Design review of a minibinder against bacterial large ribosomal subunit protein bL21

Target, bL21: MYAICNLKGHQVKVRPDETIKVQYRGDTKPGDIIVLDDILLLHNGKELKIGKPTVSAKVHAKVVEHGRDPKVIVFRKKKRTEYKKHKGHKQWFTLLHIEKIEAN

Starting binder: DNAERFLRLLIEAIEEFIDEGGDVDAVIREIEEAIRDAEKRGDRTYREILIAALRYARELKAEMQ

The predicted pose of the binder on its target:
Amino acid sequence: MYAICNLKGHQVKVRPDETIKVQYRGDTKPGDIIVLDDILLLHNGKELKIGKPTVSAKVHAKVVEHGRDPKVIVFRKKKRTEYKKHKGHKQWFTLLHIEKIEAN
Amino acid sequence: DNAERFLRLLIEAIEEFIDEGGDVDAVIREIEEAIRDAEKRGDRTYREILIAALRYARELKAEMQ
């Protein structure tokens, strides 16, 4: 069983008991349960359902933590001058643990 | 972009379903119904993604036998 969810314009594949990395959800904290209801596809073990416009299903996810991707450092021939100008490459993420996929 | 990402995920899901013994004709019907819905709602982007997926599903069916 798995689903494809639309999360703020980004499609992600989810399975029960899986932890996924998604775009930062600053309105949540670790331990929160969120319900994803923008379901574009559901594979329920027997059928493949495609949204018209969404599949009647809900994904229950627990916020595990918020984190930060490692800073990306671009090496150039002029390292010293440009190295100090790499601000704003911090990208925050949220880890969600998929508790269950609830199909109707 | 988002359309390309969704199409890739959709194709992968179709492949996995068929590899598990799923009915490709059922997938084709499901996509066709979603296309009709997208046309009714005027959702051209979703419709184009679904048409690409439909072409893939039909090609996959032809290759199976």
């Amino acid at each position: 069983m798995y689903a494809i969810c639309n999360l703020k314009g980004h499609q992600v594949k989810v399975r029960p008991d899986e932890t996924i990395k998604v775009q930062y959800r600053g309105d949540t904290k670790p331990g929160d349960i969120i319900v994803l209801d923008d379901i574009l596809l559901l594979h329920n073990g027997k059928e493949l359902k495609i949204g018209k416009p969404t599949v009647s299903a809900k994904v229950h996810a627990k916020v595990v933590e918020h984190g930060r991707d490692p800073k990306v450092i671009v090496f150039r021939k002029k390292k010293r001058t440009e190295y100090k100008k790499h601000k704003g490459h911090k990208q925050w993420f949220t880890l969600l643990h998929i508790e269950k996929i609830e199909a109707n | 972009d988002n359309a390309e990402r969704f199409l890739r995920l959709l194709i992968e899901a179709i492949e996995e379903f068929i590899d598990e013994g799923g009915d490709v004709d059922a997938v084709i019907r499901e996509i066709e119904e979603a296309i009709r819905d997208a046309e009714k709602r005027g959702d051209r982007t979703y419709r184009e993604i679904l048409i690409a997926a439909l072409r893939y599903a039909r090609e996959l069916k032809a290759e199976m036998q």

All structures and effects described here come from a structural model and are predictions that no measurement has verified.

The first variant combines Ala13→Leu, Glu30→Phe and Ile31→Met. In the starting binder, the initial reference, Ala13 sits against target Tyr2 and Leu41, and Ile31 against target Ile50. Glu30 lies along target Lys49 and Ile50, hydrogen-bonds to the Ile50 backbone and forms a salt bridge with Lys52. This variant is predicted to bind much less tightly than the reference. The model finds no reliable placement for it, so contacts cannot explain the loss.

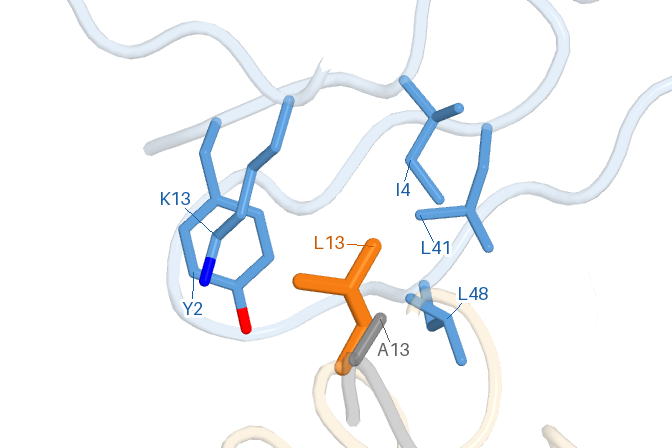
Ala13→Leu near target Tyr2 and Leu41, with the old side chain gray, the new one orange and target residues blue. Each close-up shows one of several predicted models, with close polar atoms joined by dashes; some don't hold up in repeat predictions, and the text doesn't count them.

Leu9→Tyr, Leu10→Ile and Glu30→Leu pair the same glutamate with two sites on the binder's first helix. Leu9 rests on target Ile4 and Gln11, while Leu10 grazes Ile4 and Leu41. Swapped into the reference, these edits severely impair predicted binding. Tyr9 adds target Lys13 and Ile10 stays peripheral. Leu30 still packs but makes neither the hydrogen bond nor the salt bridge, a plausible source of the loss.

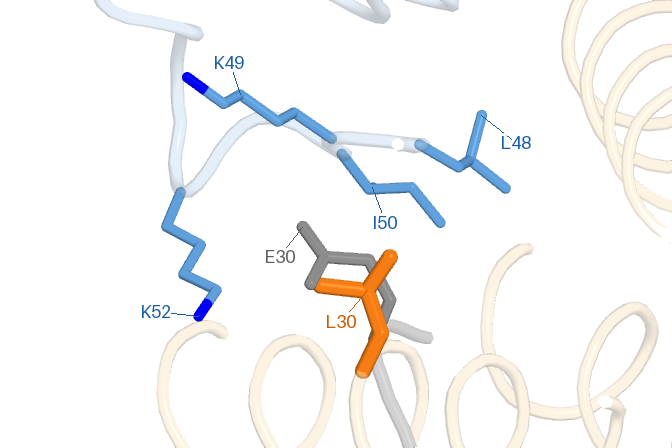
Glu30→Leu beside target Leu48, Lys49, Ile50 and Lys52.

Leu9→Tyr, over target Ile4 and Gln11, now comes with Glu39→Arg, at a site without lasting target contact. With this pair, predicted binding holds steady. Tyr9 again reaches target Lys13, and Arg39 stays uninvolved. The ring seems tolerated, which points to positions 10 and 30 for the previous loss.

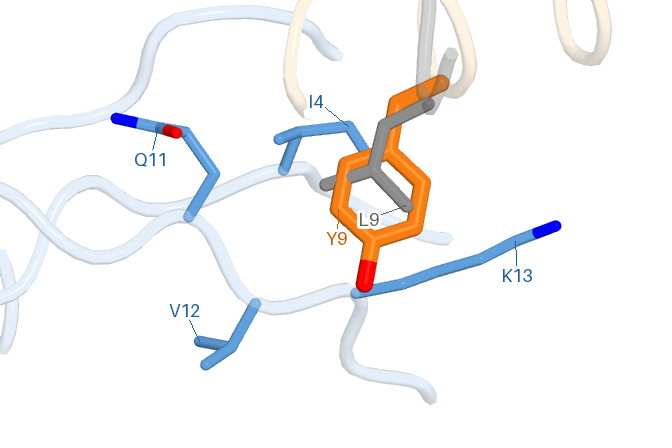
Leu9→Tyr beside target Ile4, Gln11 and Lys13.

Leu10→Thr and Arg41→Tyr replace the leucine near target Ile4 and Leu41 and an arginine lying against target Pro53. The variant is expected to bind less tightly than the reference. Thr10 settles on target Leu41, but Tyr41 makes no stable contact. Either losing the arginine's packing or placing a hydroxyl in a nonpolar patch could be responsible.

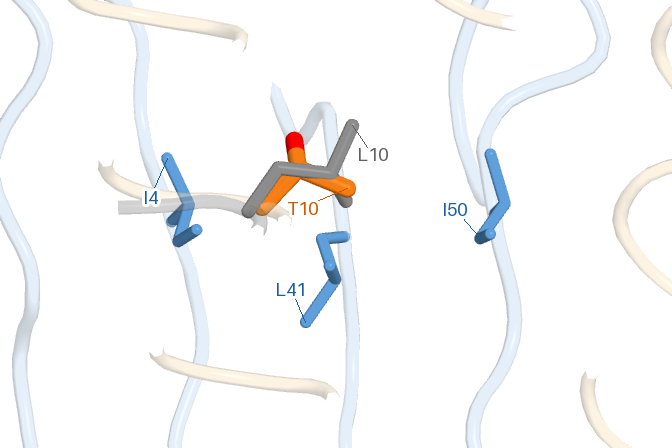
Leu10→Thr near target Ile4, Leu41 and Ile50.

Next come Asn2→Gln, Leu10→Asn and Glu16→Ser. Asn2 hydrogen-bonds to the backbone of target Gly9, Leu10 borders the nonpolar patch, and Glu16 touches target Tyr2 while pairing with Lys13 and Arg15. Introduced into the reference, the edits impair modelled binding. Gln2 keeps its bond, but Asn10 makes only glancing contacts and Ser16 loses the salt bridges. Lost charge pairing and a polar amide in the patch are both plausible causes.

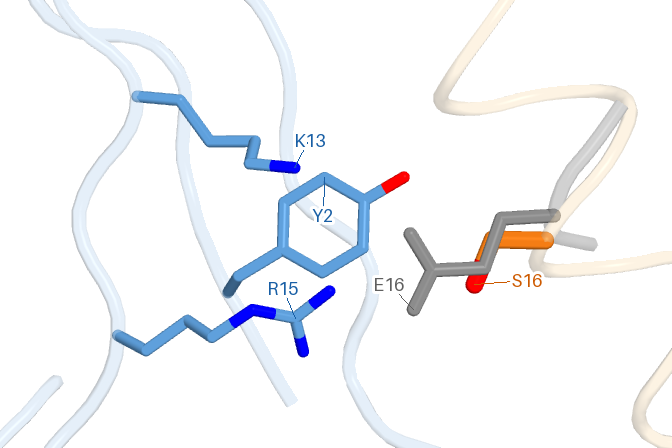
Glu16→Ser near target Tyr2, Lys13 and Arg15.

Glu16→Lys reverses the charge facing target Lys13 and Arg15, and Tyr46→Asp replaces a third-helix ring that touches target Gly51 and bonds to its backbone. With both, predicted binding weakens. Lys16 retains only target Tyr2, Asp46 disengages, and the binder's second helix loses packing along target Leu48 to Ile50. Lysine probably suits its positive neighbours poorly, and aspartate may be too short to reach.

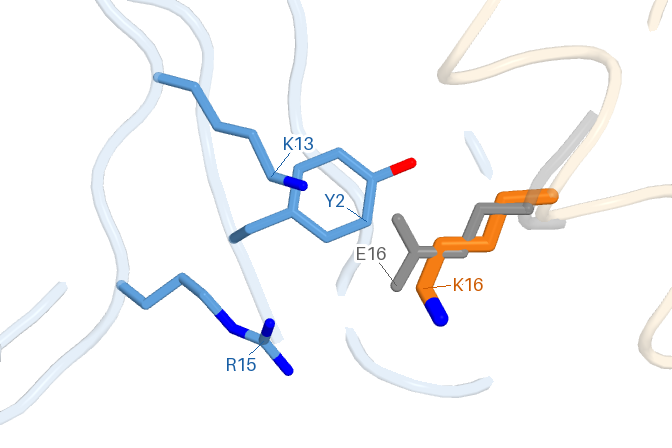
Glu16→Lys near target Tyr2, Lys13 and Arg15.

Arg5→Ser and Tyr46→Arg alter residues that bond to the target backbone at Gln11 and Gly51, respectively. This variant is predicted to bind more tightly and becomes the reference. Ser5 only brushes target Gln11, while Arg46 lies against target Pro53 and bonds to its backbone. Binder Asp37 also gains contact with that proline. A better hold on this loop may explain the gain, although neither edit is tested alone.

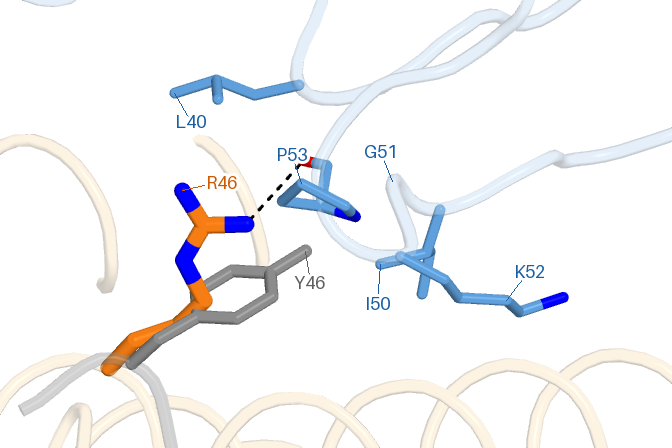
Tyr46→Arg beside target Gly51, Lys52 and Pro53.

Glu16→Ala and Asp37→Glu follow. In the new reference, Glu16 pairs with target Lys13, and Asp37 rests on target Lys52 and Pro53. Swapped in, the edits impair predicted binding. Ala16 has no lasting contact, and Glu37 keeps only Lys52. The missing salt bridge, a poorer fit of the longer acid against the loop, or both may be at work.

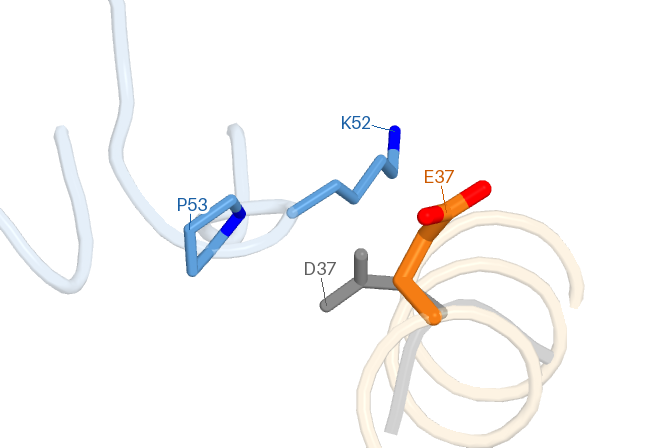
Asp37→Glu beside target Lys52 and Pro53.

Leu10→Met and Arg46→His change a leucine that now meets target Ile50 and the arginine holding target Pro53. With these edits, computed binding weakens. Met10 preserves its contact, but His46 leaves the target and binder Asp37 also loses Pro53. Histidine probably lacks the reach to hold the loop.

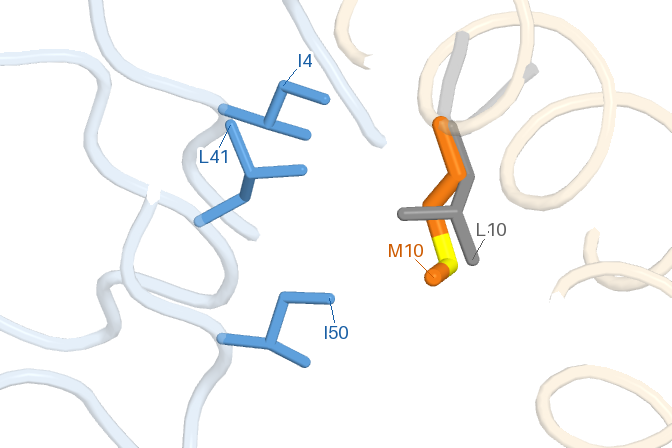
Leu10→Met near target Ile4, Leu41 and Ile50.

Leu9→Ile and Arg46→Lys affect the contacts with target Ile4 and Gln11 and with target Pro53, respectively. The variant is modelled as binding less tightly than the reference. Ile9 keeps only Ile4. Lys46 bonds to the target backbone at Gly51 and Pro53 but no longer packs against the proline. Reduced packing at either site may outweigh the added hydrogen bond.

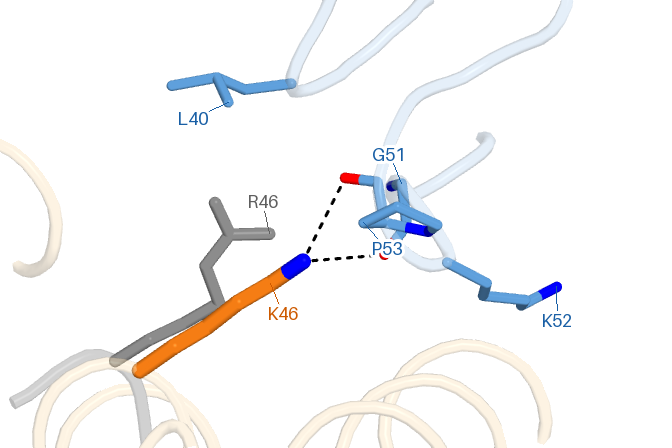
Arg46→Lys beside target Gly51, Lys52 and Pro53.

Glu4→Met, Leu10→Val and Glu16→Asp all fall on the first helix. Glu4 has no regular target partner, Leu10 touches target Ile50, and Glu16 pairs with target Lys13. Together the edits boost predicted binding, and all three enter the reference. Met4 stays off the interface, Val10 packs against target Leu41, and Asp16 trades the salt bridge for packing and a hydrogen bond with target Tyr2. Binder Ala34 now meets target Ile50, though Arg46 keeps only its hydrogen bond to Pro53. The shorter side chains may let the helices seat better, but the credit cannot be divided.

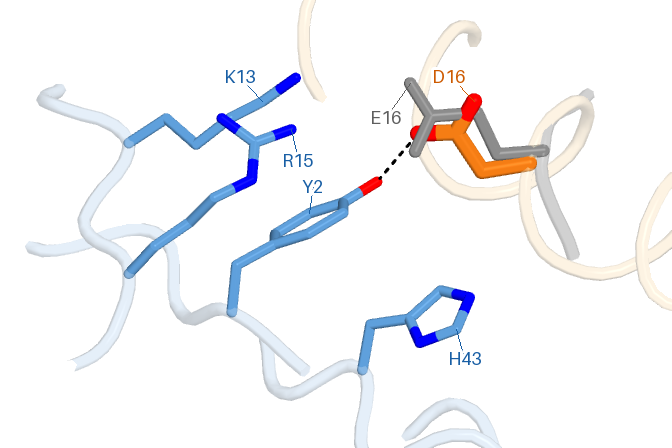
Glu16→Asp near target Tyr2, Lys13, Arg15 and His43.

Asn2→Ala and Leu9→Tyr replace the amide bonded to target Gly9 and the leucine on target Ile4 and Gln11. With them, expected binding holds steady, and the reference stays. Ala2 loses the bond and binder Phe6 slips off target Ile4, while Tyr9 adds target Lys13 and binder Ala13 adds target Leu48. These changes may cancel, or each may matter little.

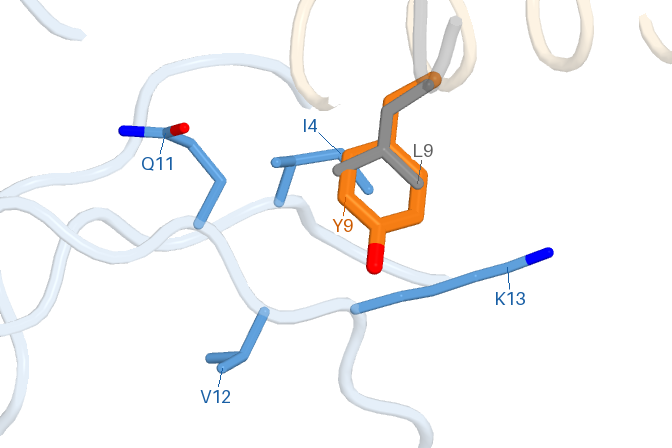
Leu9→Tyr beside target Ile4, Gln11, Val12 and Lys13.

Glu30→Lys and Arg41→Phe change the second-helix residues bonded to target Ile50 and Lys52 and resting on target Pro53, respectively. This variant is predicted to bind far less tightly than the reference. Phe41 keeps the proline contact. Lys30 abandons its old partners for target Glu47 and Leu48, and binder Phe17 and Glu33 lose packing. The charge reversal probably removes an anchor that the new salt bridge to Glu47 cannot replace.

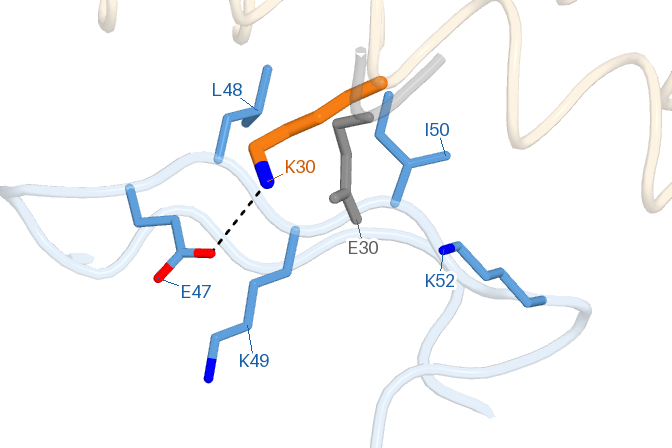
Glu30→Lys among target Glu47, Leu48, Ile50 and Lys52.

Ile14→Phe enlarges a residue that skims target Leu48, and Glu30→Asp shortens the acid lying along target Lys49 and Ile50. Placed in the reference, the pair sharply impairs modelled binding. Phe14 remains marginal. Asp30 keeps the hydrogen bond and salt bridge but loses the packing, and binder Asp16 stops packing against target Tyr2. Glutamate's length may therefore matter alongside its charge, though the bulky Phe14 could also contribute.

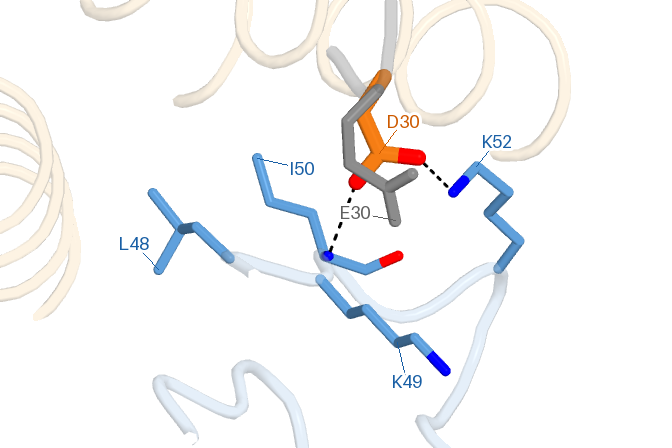
Glu30→Asp beside target Lys49, Ile50 and Lys52.

Ser5→Arg, Leu9→Tyr and Glu59→Arg involve a serine just touching target Gln11, the leucine on target Ile4 and Gln11, and a glutamate outside the interface. With all three, predicted binding is essentially unchanged, and none is kept. Arg5 leans on target Gln11, Tyr9 adds target Lys13, and Arg59 finds no partner. Since restoring Arg5 has no evident cost here, Arg46 seems the likelier source of the earlier gain.

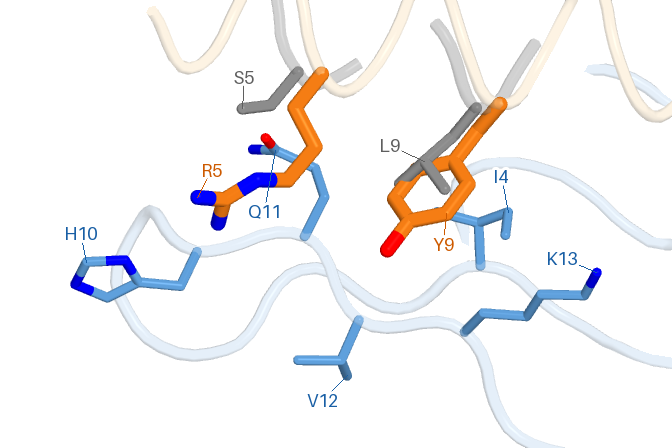
Leu9→Tyr and Ser5→Arg near target Ile4, His10, Gln11 and Lys13.

Leu9→Tyr, again over target Ile4 and Gln11, is paired with Ala62→Arg, at a site with no stable target contact. The variant is expected to bind about as tightly as the reference and is not adopted. Tyr9 reaches target Lys13 and binder Ala13 gains target Leu48, but binder Phe6 loses target Ile4. Arg62 stays uninvolved. The ring appears to redistribute packing without a net benefit.

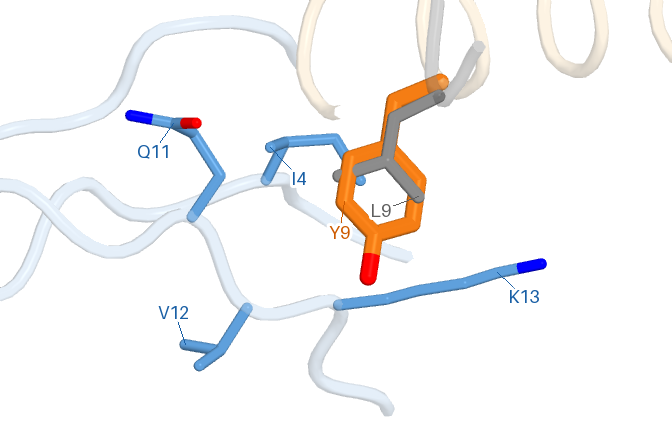
Leu9→Tyr near target Ile4, Gln11 and Lys13.

The best design overall carries Glu4→Met, Arg5→Ser, Leu10→Val, Glu16→Asp and Tyr46→Arg. It is predicted to bind far better than the starting binder, with a confidently modelled interface.

Final binder: DNAMSFLRLVIEAIEDFIDEGGDVDAVIREIEEAIRDAEKRGDRTRREILIAALRYARELKAEMQ

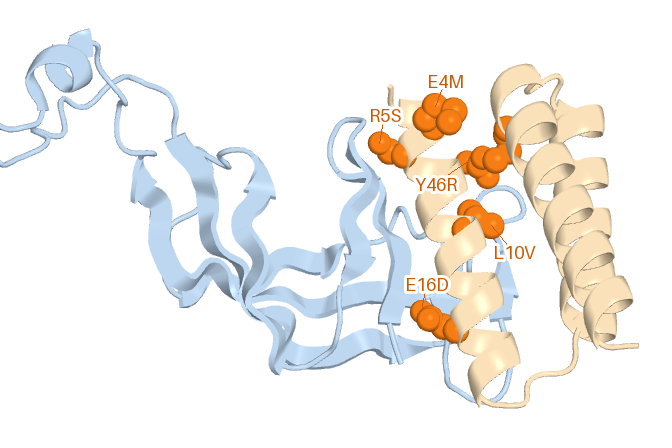
The whole final complex, with the target pale blue, the binder pale orange and side chains that differ from the start as orange spheres.

The predictions favor a binder that covers the target's strands with nonpolar side chains. Binder Phe6 and Leu9 cover target Ile4 and Gln11, binder Val10 and Ala13 meet target Leu41, and binder Phe17, Val27 and Ala34 cover target Leu48 and Ile50. Several of these were never varied, so their role rests on contacts alone. Position 9 accepts leucine or tyrosine, while valine at 10 is favored as part of a combined edit.

Around that core, the predictions favor polar side chains of particular lengths. The strongest case is glutamate at binder position 30, which combines packing, a bond to the target Ile50 backbone and a salt bridge with target Lys52. Every variant replacing it fares far worse in the model, though always alongside other edits. Position 16 favors an acid, with aspartate engaging target Tyr2 in the best design. Position 46 favors arginine reaching the target Pro53 backbone, supported along that loop by binder Glu33, Asp37 and Arg41. With the same caution about combined edits, the predictions argue against polar residues at 10, neutral or positive residues at 16, aromatic rings at 41, and aspartate, histidine or lysine at 46.